# Fitting a minibinder to (3R)-hydroxymyristoyl-[acyl-carrier-protein] dehydratase

A tryptophan offers its broad aromatic ring at this site on (3R)-hydroxymyristoyl-[acyl-carrier-protein] dehydratase. Around it, the target presents an arginine-bearing loop, a helix and a strand carrying a phenylalanine. The binder has 64 residues and meets this surface with its second and third helices and the loop between them. All structures and binding outcomes here come from computation, and none has been measured.

Target sequence: MMQPEVLQQQRDDATHASLQLRLPAGLLWFRGHFPGHPILPGVTQINWAMQYAHQLLGIEAAFKGVEVVKFQQPLLPEQQVRLLLEWQPERGKLLFSYRVGGATASSGKIALCR

Starting binder: MDYLEELREILSKAKSPEEMMEAVEEVALRIMVERGLTADEIQEAMEEVMEFYERELREFLRRQ

A model of the two together, with the target as the first chain:
């Protein structure tokens, strides 16, 4: 299992989408990271942002890098997390934010090729 | 695919699950940047990387 459970998804407009996710404890991403203290890896959060932006906003641009990434709170097994996505096509930036209970747990900008 | 061979070697020599996941993250990000992957290509690459990770993690835990 490599994907979260999608509880709800919404495309607010051509450049904004949001998802409500549940992080099943059985995710492969939690195995070994870390024993007794499972935390969702940062690369997983970037991967899901890219995947859902493609699915909901139709973004096909290629990954170029990440900027201004902040991991302020760990994402834990069985949490419900809201993923917010904003596509800025003129700048080639995909903004993401993961929120737990209204607080931002992580956020960042993905640079894509125009 | 040279990155999968590199990852296999690193994971087989890792001394902790932490080292294994750190290697997965490093290799994944490097591939994404160097090859300019799209979302579908990233998903495909991550499935391959995680298959190797799961196998090596299982072997590591069996040896403890």
């Amino acid at each position: 299992m490599m994907q979260p459970e999608v509880l709800q998804q919404q495309r607010d407009d051509a450049t904004h989408a949001s998802l409500q996710l549940r992080l099943p404890a059985g995710l492969l991403w939690f195995r070994g990271h870390f024993p007794g203290h499972p935390i969702l890896p940062g690369v997983t959060q970037i991967n899901w942002a890219m995947q859902y932006a493609h699915q909901l906003l139709g973004i096909e641009a290629a990954f170029k890098g990440v900027e201004v990434v902040k991991f302020q709170q760990p994402l834990l097994p069985e949490q419900q997390v809201r993923l917010l996505l904003e596509w800025q096509p003129e700048r080639g930036k995909l903004l993401f934010s993961y929120r737990v209970g209204g607080a931002t747990a992580s956020s960042g900008k993905i640079a894509l090729c125009r | 695919m040279d990155y999968l061979e590199e990852l296999r070697e690193i994971l087989s020599k890792a001394k902790s699950p932490e080292e294994m996941m750190e290697a997965v993250e490093e290799v994944a990000l490097r591939i994404m940047v160097e090859r300019g992957l799209t979302a579908d290509e990233i998903q495909e690459a991550m499935e391959e990387v995680m298959e190797f990770y799961e196998r090596e993690l299982r072997e590591f835990l069996r040896r403890q």

Each round mutates the running best, which is initially the starting binder and is replaced only when a variant ranks higher.

## Helices 2 and 3 across the site

Round 1 pairs E25L with L57H and ranks far lower than the start. Binder E25 originally hydrogen-bonds to the backbone of target G42 and V43, at the beginning of a helix, while binder L57 rests against target R31. Leucine cannot make those bonds, a plausible cause, but the variant has no reliable modelled placement and L57H may contribute.

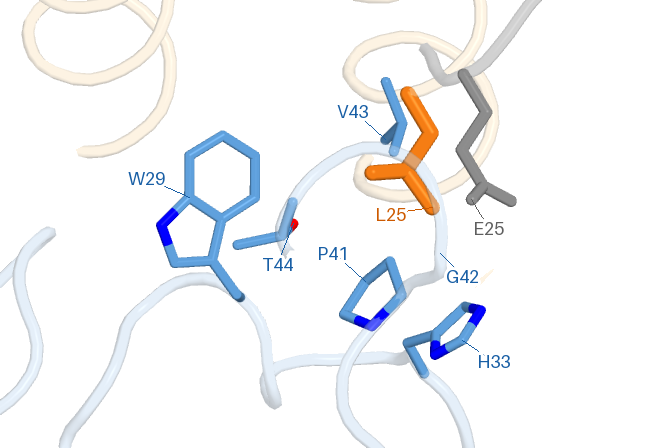
E25L near target P41, G42 and V43, with the old side chain gray, the new one orange and target residues blue. Throughout, dashed lines are the polar contacts of just the one model drawn; only those that persist from model to model count as bonds in the text.

Round 2 brings D40N, I42F and Q43E, and comes out behind in the prediction. Binder D40 and Q43 only graze the target, whereas I42 nestles against target M50 and F63. A phenyl ring may be too bulky there, though the new arrangement is too uncertain to tell.

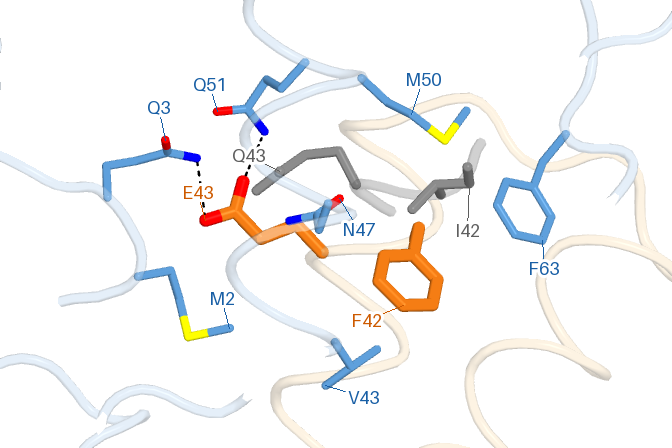
I42F and Q43E beside target N47, M50, Q51 and F63.

In round 3, P17Y, V33W and Q43A rank far lower. Binder P17 had touched target G32 and P35, and binder V33 had touched target F63. Large aromatics could crowd either spot, but without a dependable pose the blame cannot be divided.

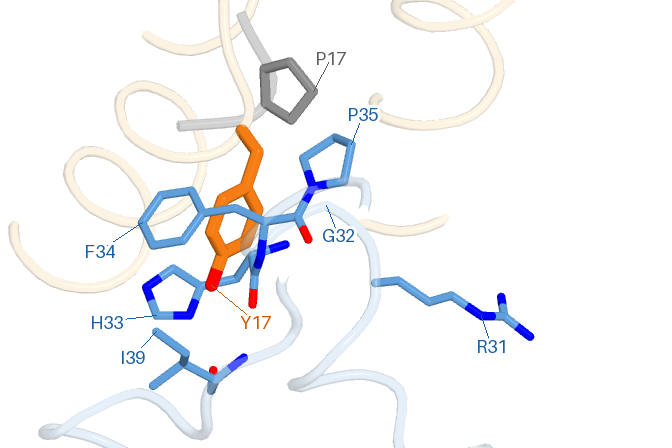
P17Y, laid onto the earlier pose, near target G32, F34 and P35.

Round 4 makes the single mutation A39Q, which ranks lower. The alanine sits against target H54, and the glutamine also reaches target M50. New contacts form with target N47, yet binder E25 loses its hydrogen bonds to the backbone of target G42 and V43. The longer side chain seems to shift the binder at the expense of a distant anchor.

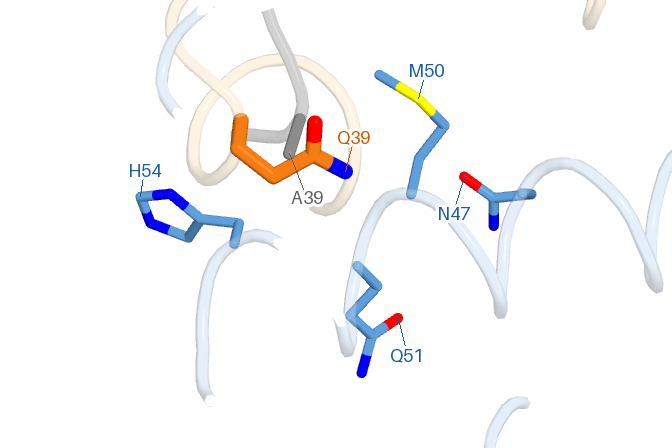
A39Q among target N47, M50, Q51 and H54.

Round 5 combines E18F, M21N and L57Q and falls far behind in the prediction. Binder M21 had lain against target H33 and P41, with E18 on target F34 and L57 on target R31. Short, polar asparagine would probably cover those rings less well than methionine, although no trustworthy pose confirms it.

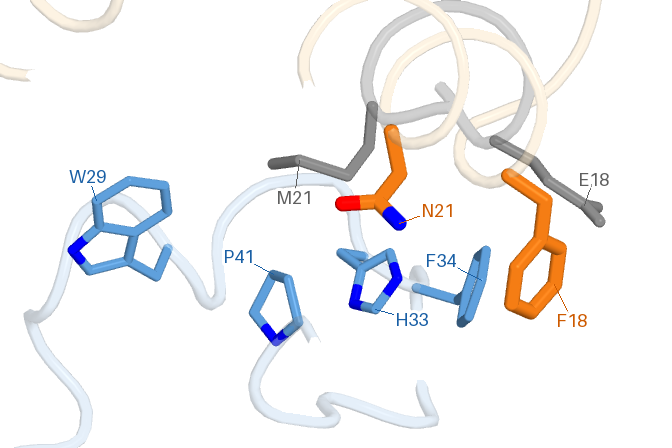
M21N and E18F, laid onto the earlier pose, with target W29, H33, F34 and P41.

## Helix 3 and the arginine loop

With D40N and Y53F, round 6 ranks about level, so the start remains the running best. Binder Y53 hydrogen-bonds to the backbone of target R31; phenylalanine, lacking the hydroxyl, simply leans on that residue. Binder N40 gains a hydrogen bond to target H54, while binder E25 loses its bond to target V43 but keeps the one to G42. The gains and losses may cancel.

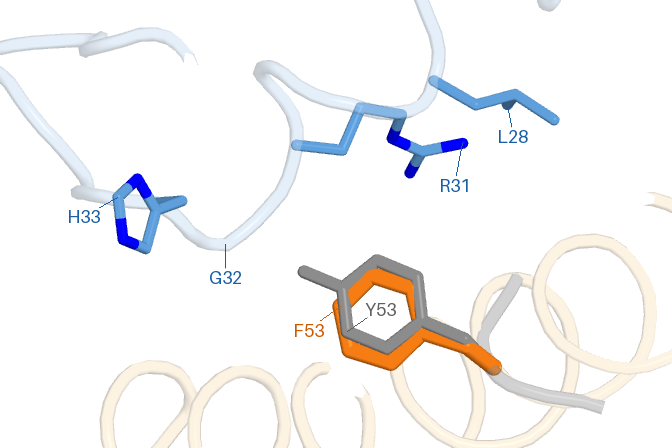
Y53F next to target L28, R31, G32 and H33.

Round 7 tries V33R, M50Y and Y53F, and ranks far lower, with no clear placement on the target. Y53F was tolerated in the previous round, so suspicion falls on the others. Binder M50 had fitted against target M2, L28 and W29, where a rigid tyrosine may not follow the path of a flexible methionine.

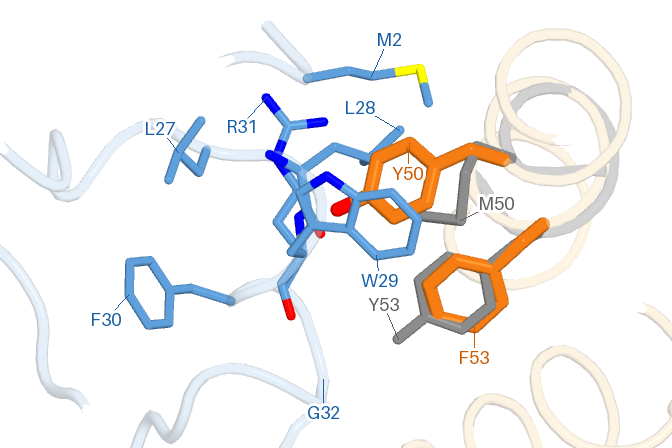
M50Y and Y53F, laid onto the earlier pose, near target M2, L28, W29 and R31.

Round 8 changes only R58D and comes out far ahead in the prediction. Binder R58 had held a positive charge close to target R31, and aspartate forms a salt bridge with it instead. Turning repulsion into attraction is the likely source of the gain. This variant becomes the running best.

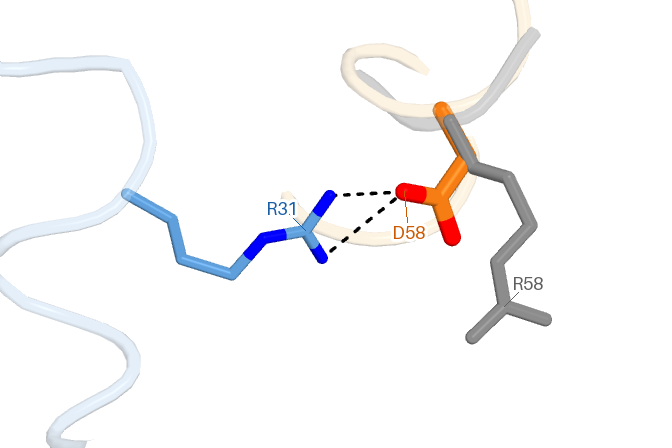
R58D beside target R31.

## The strand and the binder's middle

In round 9, V33Q and Y53S rank far lower than the new running best. Valine had given target F63 a nonpolar neighbor, and serine is probably too short to reach the target loop as tyrosine did. The pose is unresolved, so either mutation could be responsible.

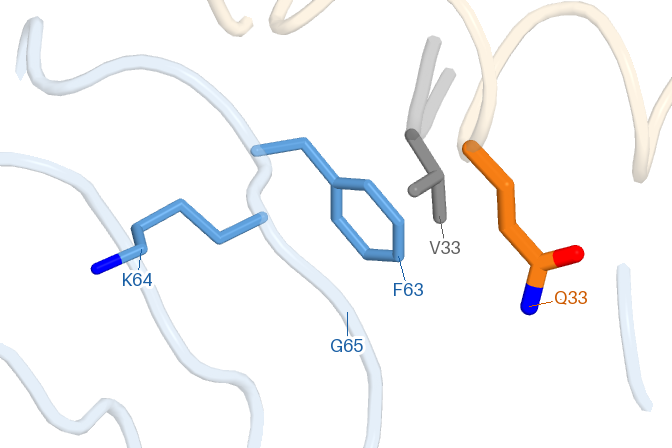
V33Q alongside target F63, K64 and G65.

Round 10, L37I alone, lands far behind in the prediction. Binder L37 lies in the connecting loop, where its backbone hydrogen-bonds to the backbone of target F63. Isoleucine branches closer to the main chain and may disfavor the shape this pairing needs. That is an inference, since the variant cannot be placed reliably.

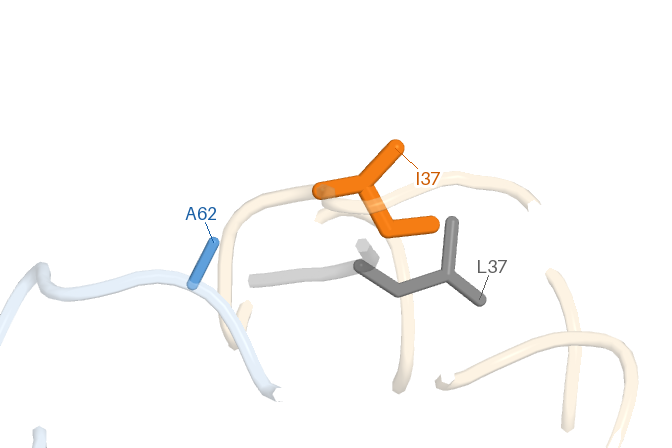
L37I near target A62.

Round 11 introduces E18F, M21K and M32F, and ranks far lower. Lysine brings a charge to the spot against target H33 and P41, and a stiff ring replaces the methionine touching target F63. Either could spoil the fit, but the model settles on no convincing pose.

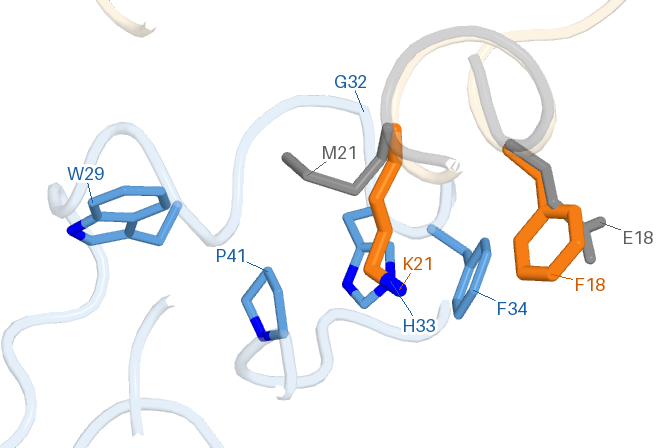
M21K and E18F, laid onto the earlier pose, near target H33, F34 and P41.

M21I and M32L put round 12 far behind in the prediction. Binder I21 touches target G32 and H33 but leaves P41, and binder L32 trades target F63 for I46, N47 and M50. Binder E25 also abandons the backbone of target G42 and V43, bonding to H33 instead. Staying hydrophobic is apparently not enough: the reach of one or both methionines may keep helix 2 seated.

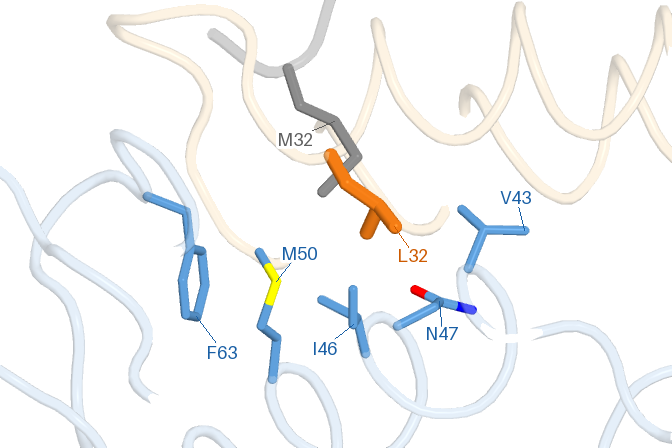
M32L among target V43, I46, N47, M50 and F63.

## Helix 3 around the tryptophan

Round 13 pairs M46K with D58Y and ranks far lower, leaving the pose in doubt. Lysine puts a charge where binder M46 lay against target W29, and tyrosine cannot keep the salt bridge to target R31. Both are plausible costs.

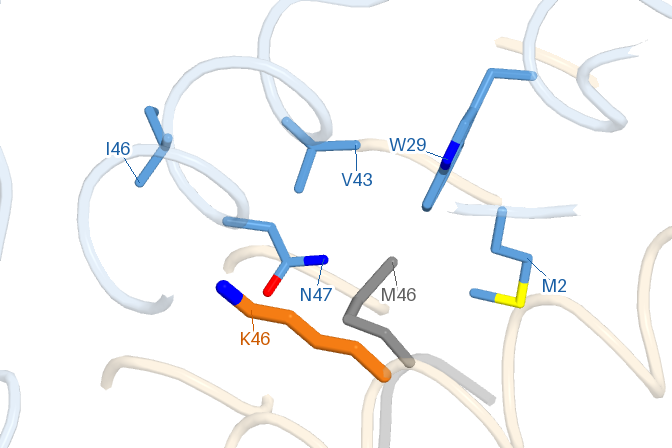
M46K, laid onto the earlier pose, near target W29, V43 and N47.

In round 14, Q43L, M46N and E54V come out far behind in the prediction. Binder position 43 stays peripheral, and N46 still touches target W29 while adding a hydrogen bond to target N47. Binder V54 keeps contact with target L28 but lacks glutamate's salt bridge to R31, and binder I42 slips off target F63. The new hydrogen bond seems not to repay these losses.

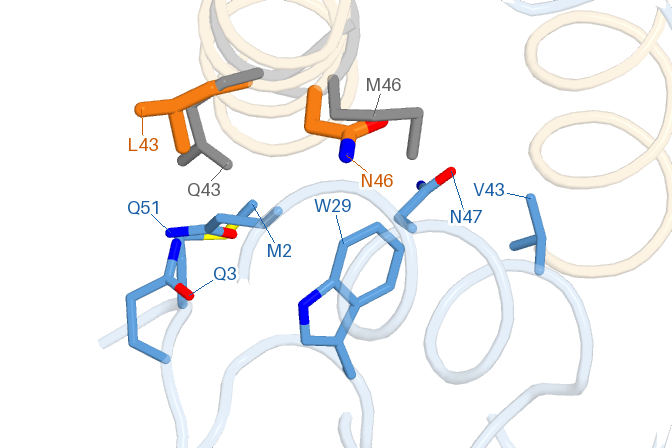
M46N and Q43L with target Q3, W29, N47 and Q51.

Round 15 joins I42F and M50Y, and ranks far lower. Both put rings into existing hydrophobic contacts, the first against target M50 and F63, the second against target M2, L28 and W29. Crowding would fit rounds 2 and 7 too, though no firm pose shows it.

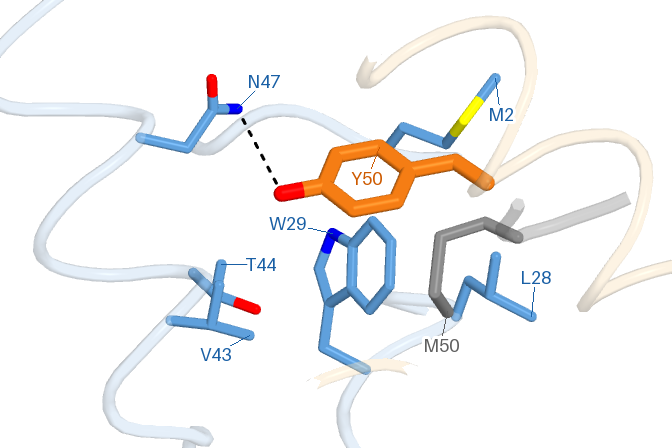
M50Y near target M2, L28 and W29.

## The two flanks of the site

Round 16 combines V33K and L37M and ranks higher, so both join the running best. Binder K33 still lies against target F63, and M37 keeps the backbone hydrogen bond to it. These unchanged contacts do not explain the gain. Long, unbranched side chains may settle more easily beside the strand, but neither mutation is tested alone.

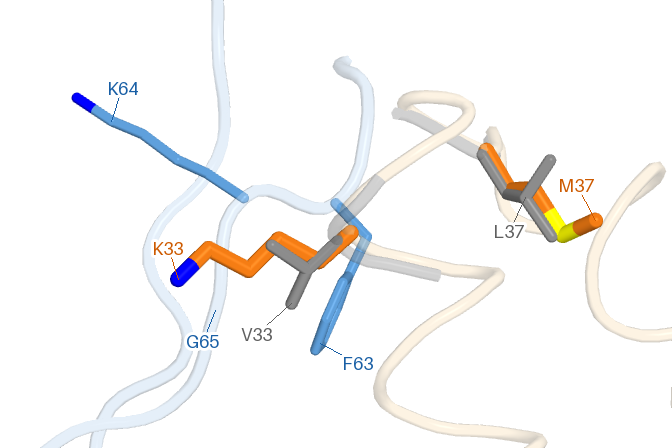
L37M and V33K beside target F63, K64 and G65.

E18R, in round 17, leaves the ranking about the same and is not kept. Glutamate and arginine both rest against target F34, which suggests that charge matters little at this binder position.

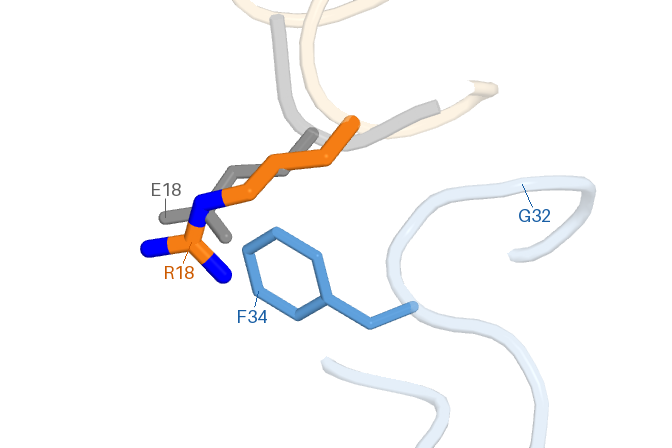
E18R near target G32 and F34.

Round 18 makes E18Y, E47I and E54W, and comes out ahead in the prediction, so all three are kept. Binder Y18 stays on target F34, and I47 touches target W29 as well as M2. Binder W54 gives up the salt bridge, but lies against target L28 and R31 and hydrogen-bonds to the R31 backbone. Binder P17 and M21 now meet target F34 too. Broader nonpolar contact probably helps, though no single mutation can take the credit.

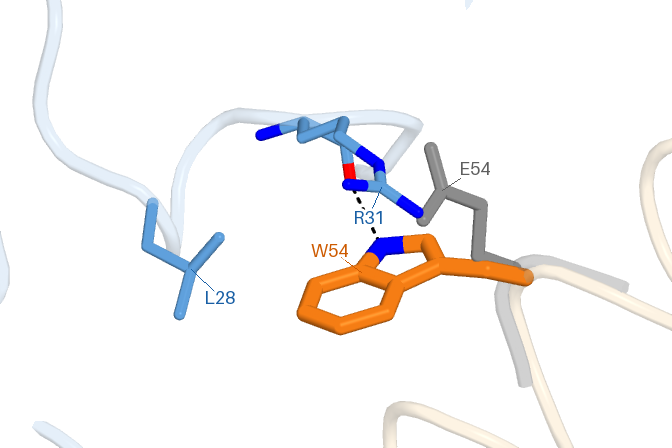
E54W beside target L28 and R31, with the old binder laid onto the new pose.

## The interface as a whole

The best design overall carries E18Y, V33K, L37M, E47I, E54W and R58D. It ranks far higher than the start, and its interface is predicted with confidence.

Final binder: MDYLEELREILSKAKSPYEMMEAVEEVALRIMKERGMTADEIQEAMIEVMEFYWRELDEFLRRQ

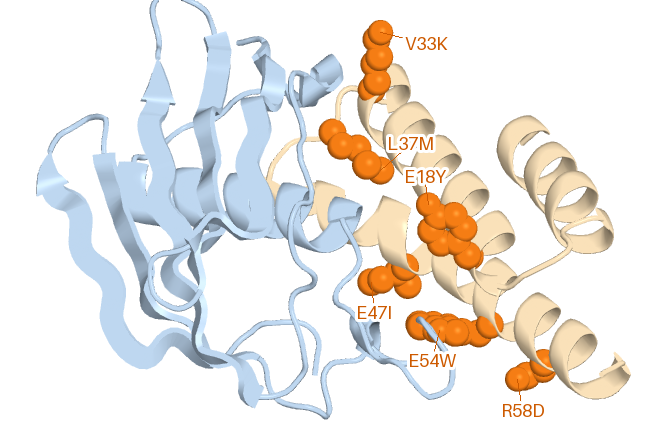
The final complex, with the target pale blue, the binder pale orange and side chains that differ from the start as orange spheres.

The clearest lesson concerns target R31: the predictions favor aspartate facing it at binder position 58, rather than another positive charge. Nearby, they favor a combination with tryptophan at 54 and isoleucine at 47, covering target L28 and W29, while position 53 keeps an aromatic ring. Position 18, against target F34, accepts either charge or a tyrosine.

Across the center, the predictions favor keeping binder E25 bonded to the backbone of target G42 and V43, with flexible methionines at 21, 32, 46 and 50, isoleucine at 42 and a small residue at 39. Beside target F63, they favor lysine at 33 together with methionine at 37, with the backbone pairing intact.

Isoleucine at binder position 37 and glutamine at 39 each lower the ranking on their own. With less certainty, because those mutations came in groups, the predictions also favor avoiding aromatic rings at 42 and 50, and polar or charged side chains at 21 and 46.